Biochemist: The target is a DUF1508 domain-containing protein from Pseudomonas: MSATSRECVVKFDGAGFFTNTVKGKRASCTWSDQIAAQRLADRLFGEGQGVIAKLPAQPGDKANYIESRWSLSGGRDV

The starting nanobody, numbered sequentially, is: EVQLVESGGGLVQPGGSLRLSCVGSGRNFNSYTVGWYRQAPGQEPEFLARIRDDGVINYADSVKGRFTISRDLAKSTVYLQMDYLKPEDTAVYYCNASSPLVEGPAWGQGTQVTVSS

The two are predicted to dock like this:
């Protein structure tokens, strides 16, 4: 397990996908929740260095407009 | 596992209408959220409309009032009715389907819409 692994959620806000704030950063994409998560991972760990993996949905996600959940890691500590 | 086929595109004059169809196959397509996007050459995809299995609908401001998304569960089909079409609506139109139970959305291969005099 990486000591620098982080998690995020991606929500749909009616016009696009956006992440919650993680370590003071966030990201968005109008057409893809996966791209939003990838952009956040790159902002946290360096451009082109972010690694994402999809996490299982949690109860209540649909009602709260949570599209997906992701683990975020990278090749270097931040 | 889910496969999508878009249809209904074509050449239309400004002010005209088209109805696009997104036919889904595979298990539980009716439980998927379905969205419509378009992409013009040299641009990133643009969100247009989205319908959840519980009936929640969202539209991009750029198409609100002209485009209508709807879903026919019996036919496993999601429609995009496009009215008052303009030359700037010319693009390849894609549908996608997503579910929290399946990794990554499924995308169709697209249908061309051309609005020209």
């Amino acid at each position: 397990m990486s000591a620098t692994s982080r998690e995020c959620v991606v929500k749909f806000d009616g016009a696009g996908f956006f992440t919650n704030t993680v370590k003071g950063k966030r990201a968005s994409c109008t057409w893809s929740d996966q791209i939003a998560a990838q952009r956040l991972a790159d902002r946290l760990f360096g451009e082109g260095q972010g690694v994402i993996a999809k996490l299982p949905a949690q109860p209540g996600d649909k009602a709260n407009y949570i599209e997906s959940r992701w683990s975020l890691s990278g090749g270097r500590d931040v | 596992e889910v496969q999508l086929v878009e249809s209904g595109g074509g050449l239309v004059q400004p002010g005209g209408s088209l109805r696009l169809s997104c036919v889904g196959s595979g298990r539980n397509f009716n439980s998927y959220t379905v969205g419509w996007y378009r992409q013009a050459p040299g641009q990133e995809p643009e969100f247009l409309a989205r319908i959840r299995d519980d009936g929640v609908i969202n539209y991009a401001d750029s198409v609100k009032g002209r485009f209508t998304i709807s879903r026919d569960l019996a036919k496993s089909t999601v429609y995009l009715q496009m009215d008052y079409l303009k030359p700037e609506d010319t693009a390849v139109y894609y549908c996608n389907a997503s579910s929290p139970l399946v990794e990554g959305p499924a995308w169709g291969q697209g249908t061309q819409v051309t609005v020209s005099s």

Structural biologist: All structures and outcomes here are predicted, not measured.

Biochemist: The first trial makes Asn30Asp in CDR1, Asn58Asp in CDR2 and Glu103Tyr in CDR3. What do the original residues touch?

Structural biologist: Asn30 has no lasting contact, Asn58 meets target Phe12 and Gly14, and Glu103 meets target Lys54. Predicted affinity increases, making this the working design. Tyr103 lies against target Gln34, Ala53, Lys54 and Trp70 and hydrogen-bonds to Lys54's backbone, while Asp58 hydrogen-bonds to target Tyr65. The ring's broad surface plausibly helps, though no mutation is isolated.

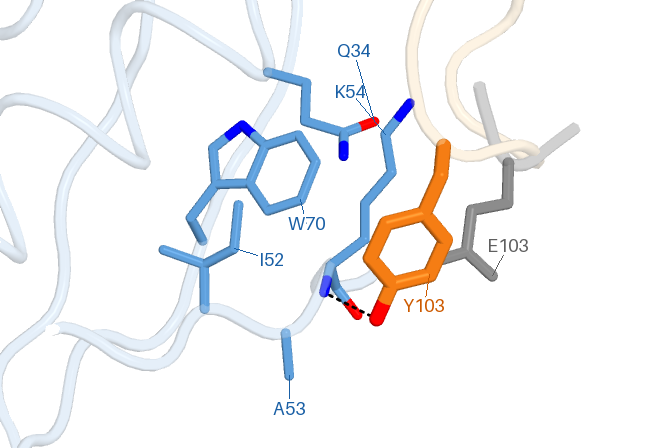
Glu103Tyr near target Gln34, Lys54 and Trp70, with the old side chain gray, the new orange and the target blue. Each close-up shows one of several predicted models, with close polar atoms joined by dashes; the text goes by what most predictions agree on, which may be fewer bonds.

Biochemist: What about Asp58Leu, Val102Asp and Tyr103Trp?

Structural biologist: Besides the contacts just described at 58 and 103, Val102's backbone hydrogen-bonds to target Lys54. The modelled interaction gets much weaker, with no reliable placement. Leucine cannot hydrogen-bond like aspartate, and tryptophan may be too bulky.

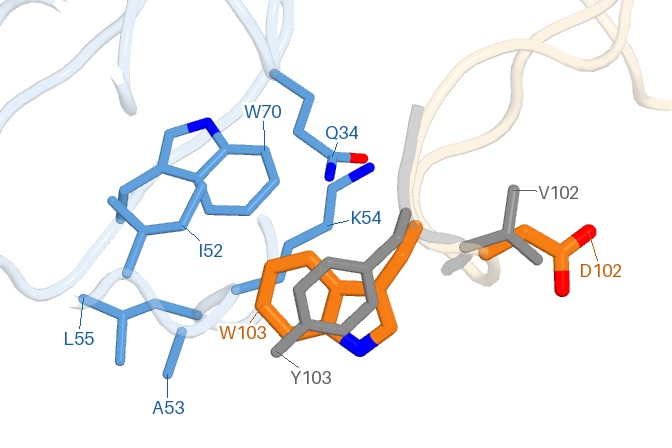
Tyr103Trp and Val102Asp overlaid on the earlier pose, near target Lys54 and Trp70.

Biochemist: And Asp58Asn, Tyr103Asp and Gly104Pro?

Structural biologist: Asp58 meets target Tyr65, Tyr103 covers target Trp70, and Gly104's backbone hydrogen-bonds to target Gln34. This is expected to reduce affinity sharply, and the pose becomes uncertain. Losing the aromatic ring is a plausible cause.

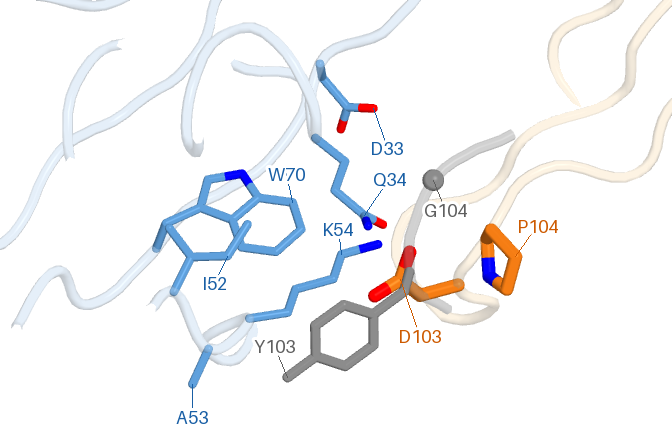
Tyr103Asp and Gly104Pro near target Asp33, Gln34 and Trp70.

Biochemist: How do Asp54Ser, Asp58Leu and Ser99Thr fare?

Structural biologist: Asp54 grazes target Lys62, Asp58 touches target Phe12 and Tyr65, and Ser99's backbone hydrogen-bonds to target Lys54. Predicted affinity decreases steeply, without a dependable pose. Leu58 recurs, suggesting that a greasy side chain suits this spot poorly.

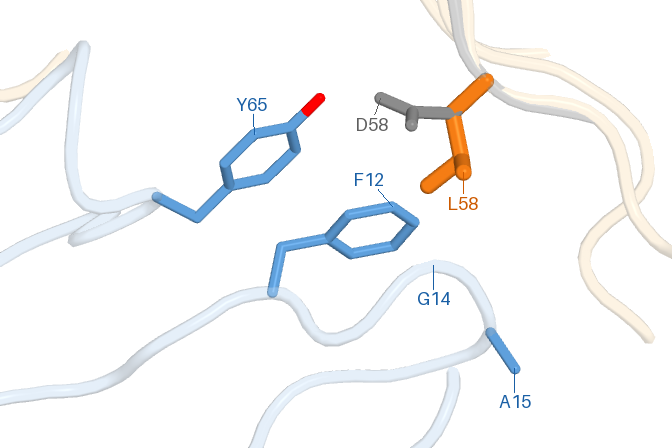
Asp58Leu overlaid on the earlier pose, near target Phe12 and Tyr65.

Biochemist: Next come Val56Trp in CDR2, and Ser98Arg and Leu101Tyr in CDR3.

Structural biologist: Val56 brushes target Tyr65, Ser98 hydrogen-bonds to target Glu67, and Leu101 skims target Lys54. The modelled interaction gets stronger, and the working design adopts all three. Arg98 lies against target Phe17 and forms salt bridges with target Asp33 and Glu67, in a helix and a strand respectively. Trp56 contacts and hydrogen-bonds to target Tyr65, and Tyr101 reaches target Ala57. Longer side chains probably fill unused space, with arginine also complementing the acids.

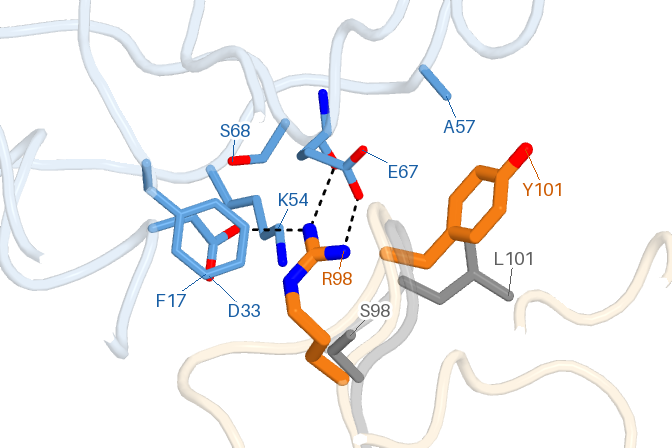
Ser98Arg and Leu101Tyr near target Phe17, Asp33, Ala57 and Glu67.

Biochemist: What follows from Tyr59Leu, Asn96Leu and Gly104Glu?

Structural biologist: Tyr59 and Asn96 lightly touch target Gly14 and Trp31 respectively, and Gly104's backbone bonds to target Gln34. Predicted affinity decreases greatly, leaving the placement unresolved. Such sparse contacts offer little explanation.

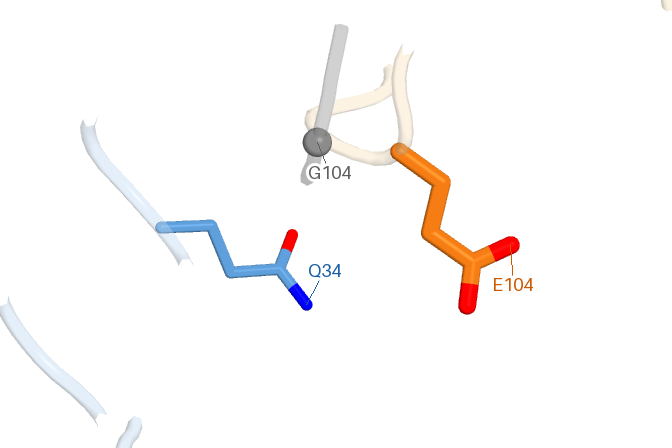
Gly104Glu beside target Gln34.

Biochemist: Then Arg52Thr, Asn96Lys and Ser99Gly?

Structural biologist: Arg52, in CDR2, rests against target Lys62 and hydrogen-bonds to its backbone. Asn96 skirts target Trp31, and Ser99's backbone bonds to target Lys54. The modelled interaction gets far weaker, and no trustworthy pose emerges. Threonine probably lacks arginine's reach, and glycine may loosen CDR3.

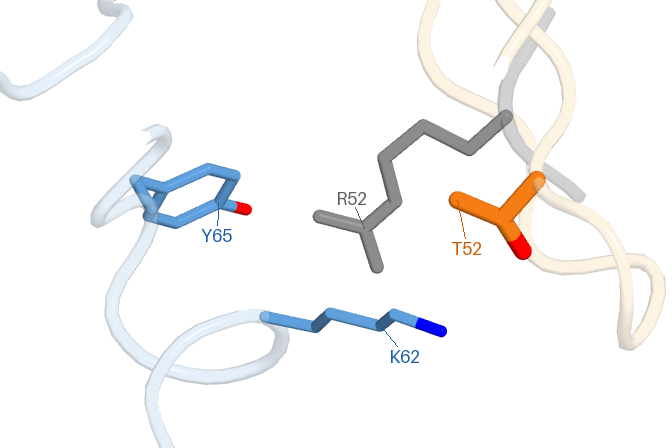
Arg52Thr near target Lys62 and Tyr65.

Biochemist: What of Asp54Glu, Arg98Tyr and Tyr103Glu?

Structural biologist: Asp54 is marginal to target Lys62, Arg98 pairs with the target's acids, and Tyr103 covers target Lys54 and Trp70. The combination is expected to reduce affinity severely, with no clear pose. Tyrosine cannot form salt bridges, and glutamate offers no ring.

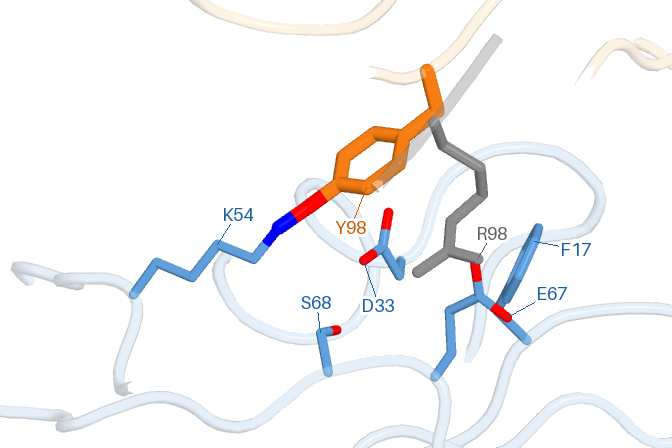
Arg98Tyr near target Phe17, Asp33 and Glu67.

Biochemist: Suppose we take Arg98Ser, Tyr103Glu and Gly104Pro.

Structural biologist: These replace the residues meeting target Asp33 and Glu67, Trp70, and Gln34. Predicted affinity decreases heavily, and the placement is unreliable. Ser98 and Glu103 restore starting residues, probably undoing earlier gains.

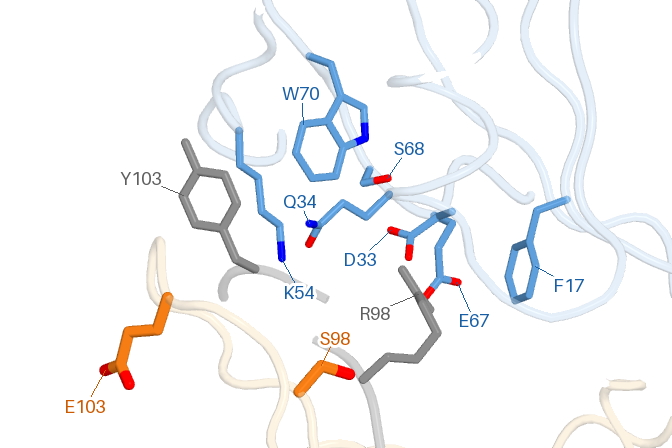
Arg98Ser and Tyr103Glu near target Asp33, Glu67 and Trp70.

Biochemist: How about Arg52Gln, Arg98Thr and Pro100Lys?

Structural biologist: Arg52 holds the backbone of target Lys62, Arg98 bridges the target's acids, and Pro100 touches target Ala57. The modelled interaction gets considerably weaker, lacking a credible pose. Threonine is short and uncharged, and losing proline may relax the loop.

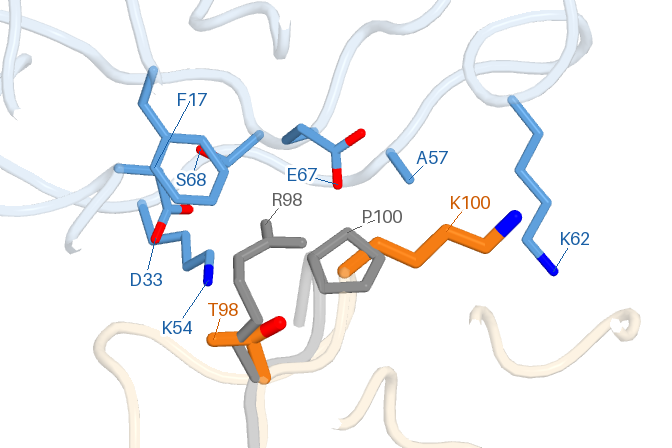
Arg98Thr and Pro100Lys overlaid on the earlier pose, near target Asp33, Ala57 and Glu67.

Biochemist: And Arg50Ile, Pro100Arg and Pro105Arg?

Structural biologist: Arg50, in CDR2, contacts target Phe12 and forms a salt bridge with target Glu67. The prolines touch target Ala57 and Ser32 respectively. Predicted affinity decreases drastically, with the pose in doubt. Isoleucine cannot pair with Glu67, though altered CDR3 shape could matter too.

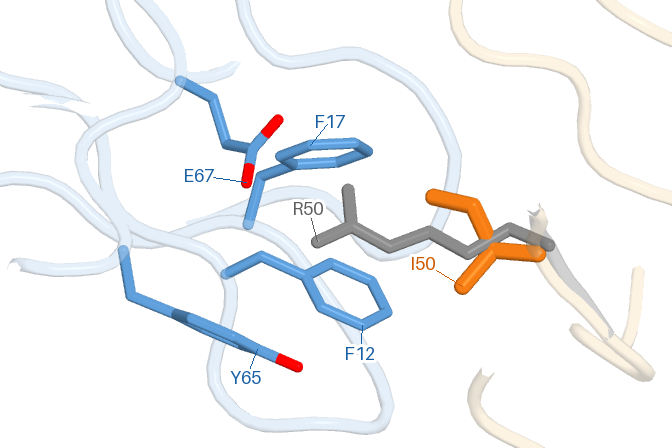
Arg50Ile overlaid on the earlier pose, near target Phe12 and Glu67.

Biochemist: What happens with Asp58Ser, Ser99Asn and Gly104Pro?

Structural biologist: Asp58 touches target Phe12 and hydrogen-bonds to target Tyr65, while the backbones of Ser99 and Gly104 bond to target Lys54 and Gln34. The trio is expected to enhance affinity and becomes the working design. Ser58 sits against target Gly14, while Asn99 and Pro104 make no persistent contact. Binder Ser31 and Pro100 now engage target Lys62, and binder Arg52 meets target Tyr65. The loops may settle more favorably, but the contacts leave the gain unclear. Pro104 is tolerated here, which points to losing Tyr103 as a likelier problem in its earlier trials.

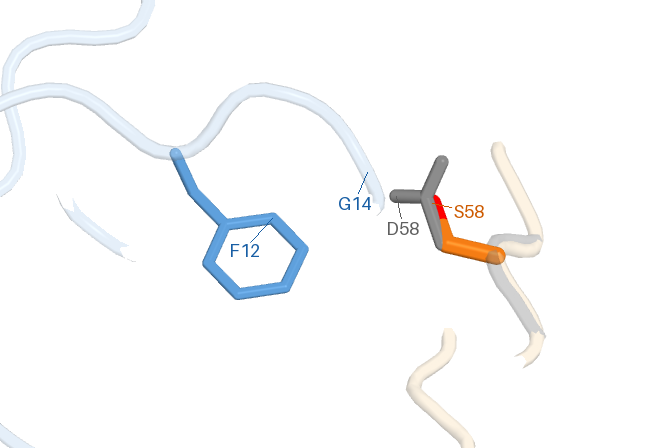
Asp58Ser near target Phe12 and Gly14, with the old binder overlaid on the new pose.

Biochemist: Now Arg50Gln, Arg52Phe and Arg98Val?

Structural biologist: Arg50 and Arg98 pair with target Glu67, Arg98 also with target Asp33, and Arg52 bonds to the backbone of target Lys62. The modelled interaction gets far weaker, with no settled placement. Stripping positive charge from beside the acids is a likely reason.

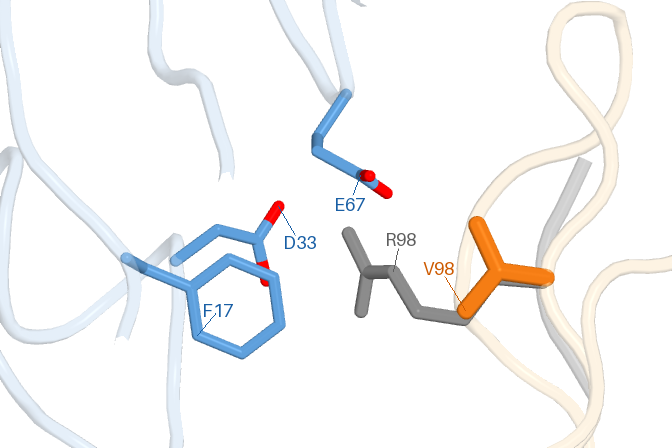
Arg98Val overlaid on the earlier pose, near target Phe17, Asp33 and Glu67.

Biochemist: What about Ser31Asn, Arg98Lys and Tyr101Glu?

Structural biologist: Ser31's backbone bonds to target Lys62, and Arg98 bridges the target's acids. Tyr101 now contacts target Ala57 and Lys62 and hydrogen-bonds to the target backbone at Gly60, Asp61 and Lys62. Predicted affinity decreases. Lys98 keeps the salt bridges, but Asn31 loses contact and Glu101 only brushes Ala57, so the cost probably comes from releasing the target's Lys62 region.

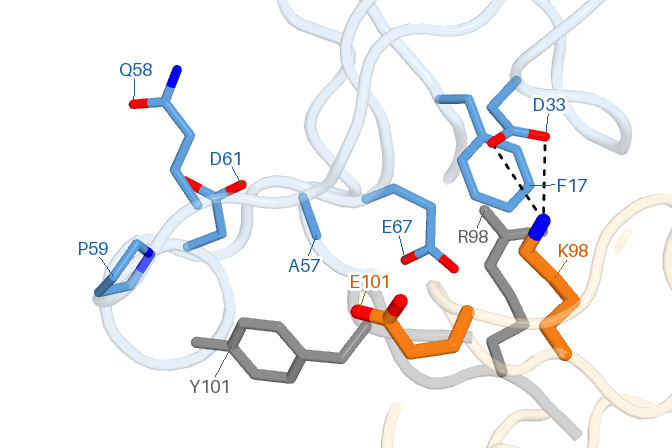
Arg98Lys and Tyr101Glu near target Asp33, Ala57, Asp61 and Glu67.

Biochemist: And Tyr59Asn, Arg98Leu and Tyr101Leu?

Structural biologist: Tyr59 grazes target Gly14, Arg98 pairs with target Asp33 and Glu67, and Tyr101 grips the target backbone around Asp61. This is expected to reduce affinity substantially. Asn59 stays marginal, Leu98 just skims target Phe17 and Asp33, and Leu101 disengages. Hydrophobic bulk apparently cannot replace charge and hydrogen bonds here.

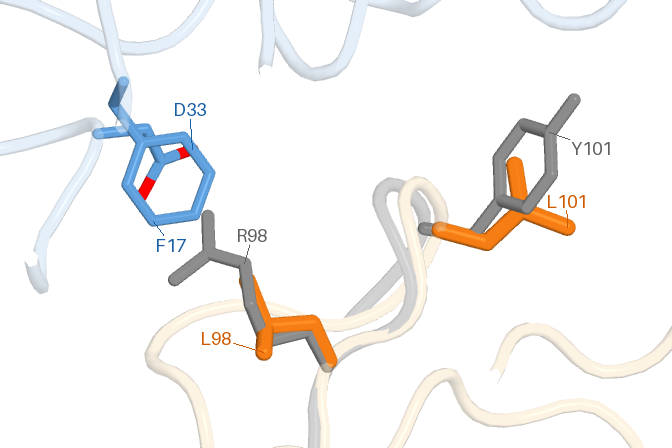
Tyr101Leu and Arg98Leu near target Phe17 and Asp33, with the old binder overlaid on the new pose.

Biochemist: How do Asp54Ser, Arg98Lys and Pro100Ala fare?

Structural biologist: Asp54 now hydrogen-bonds to target Tyr65, Arg98 bridges the target's acids, and Pro100 rests against target Lys62. The modelled interaction gets much weaker, without a convincing pose. Lysine preserved the salt bridges before, so losing Asp54's bond or proline's rigidity may contribute.

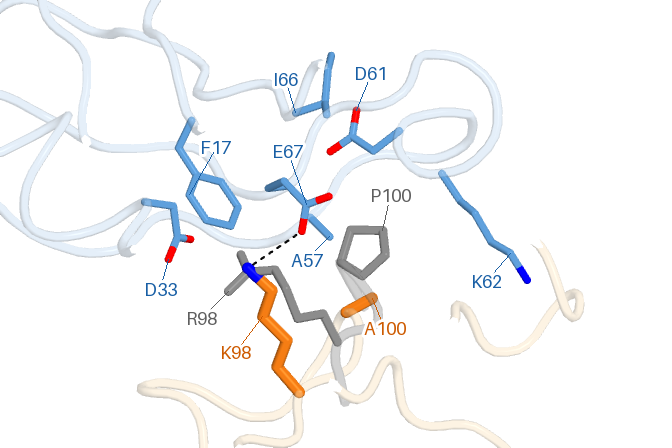
Arg98Lys and Pro100Ala near target Asp33, Lys62 and Glu67.

Biochemist: Which design comes out best overall?

Structural biologist: The working design carrying Asn30Asp, Val56Trp, Asn58Ser, Ser98Arg, Ser99Asn, Leu101Tyr, Glu103Tyr and Gly104Pro. Its predicted affinity is far above the start's, and its interface is confidently modelled: EVQLVESGGGLVQPGGSLRLSCVGSGRNFDSYTVGWYRQAPGQEPEFLARIRDDGWISYADSVKGRFTISRDLAKSTVYLQMDYLKPEDTAVYYCNARNPYVYPPAWGQGTQVTVSS

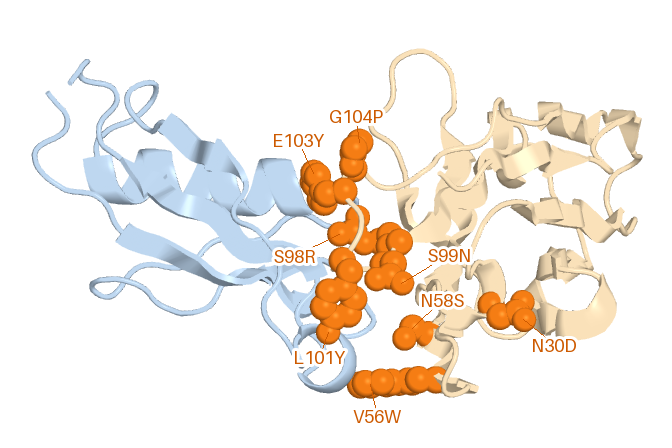
The final complex, with the target pale blue, the binder pale orange and mutated side chains as orange spheres.

Biochemist: So what does this target want from a binder?

Structural biologist: The predictions favor long, positive side chains at binder positions 50 and 98, with both arginines facing target Glu67 and Arg98 also reaching target Asp33. They favor tyrosine at 101 to hydrogen-bond to the target backbone around Asp61, and at 103 to cover target Lys54 and Trp70.

Binder Arg52, Asp53 and Pro100 surround target Lys62, with Asp53 forming a salt bridge, while binder Asp54 and Trp56 engage target Tyr65. A small polar residue suits position 58. In the framework, Tyr37, Glu44 and Pro45 cradle target Trp31, and Phe47 meets target Phe12.

The predictions argue against neutralizing those arginines, replacing either CDR3 tyrosine, removing Pro100 or putting leucine at 58. Because mutations always come in groups, each single-position preference remains an inference.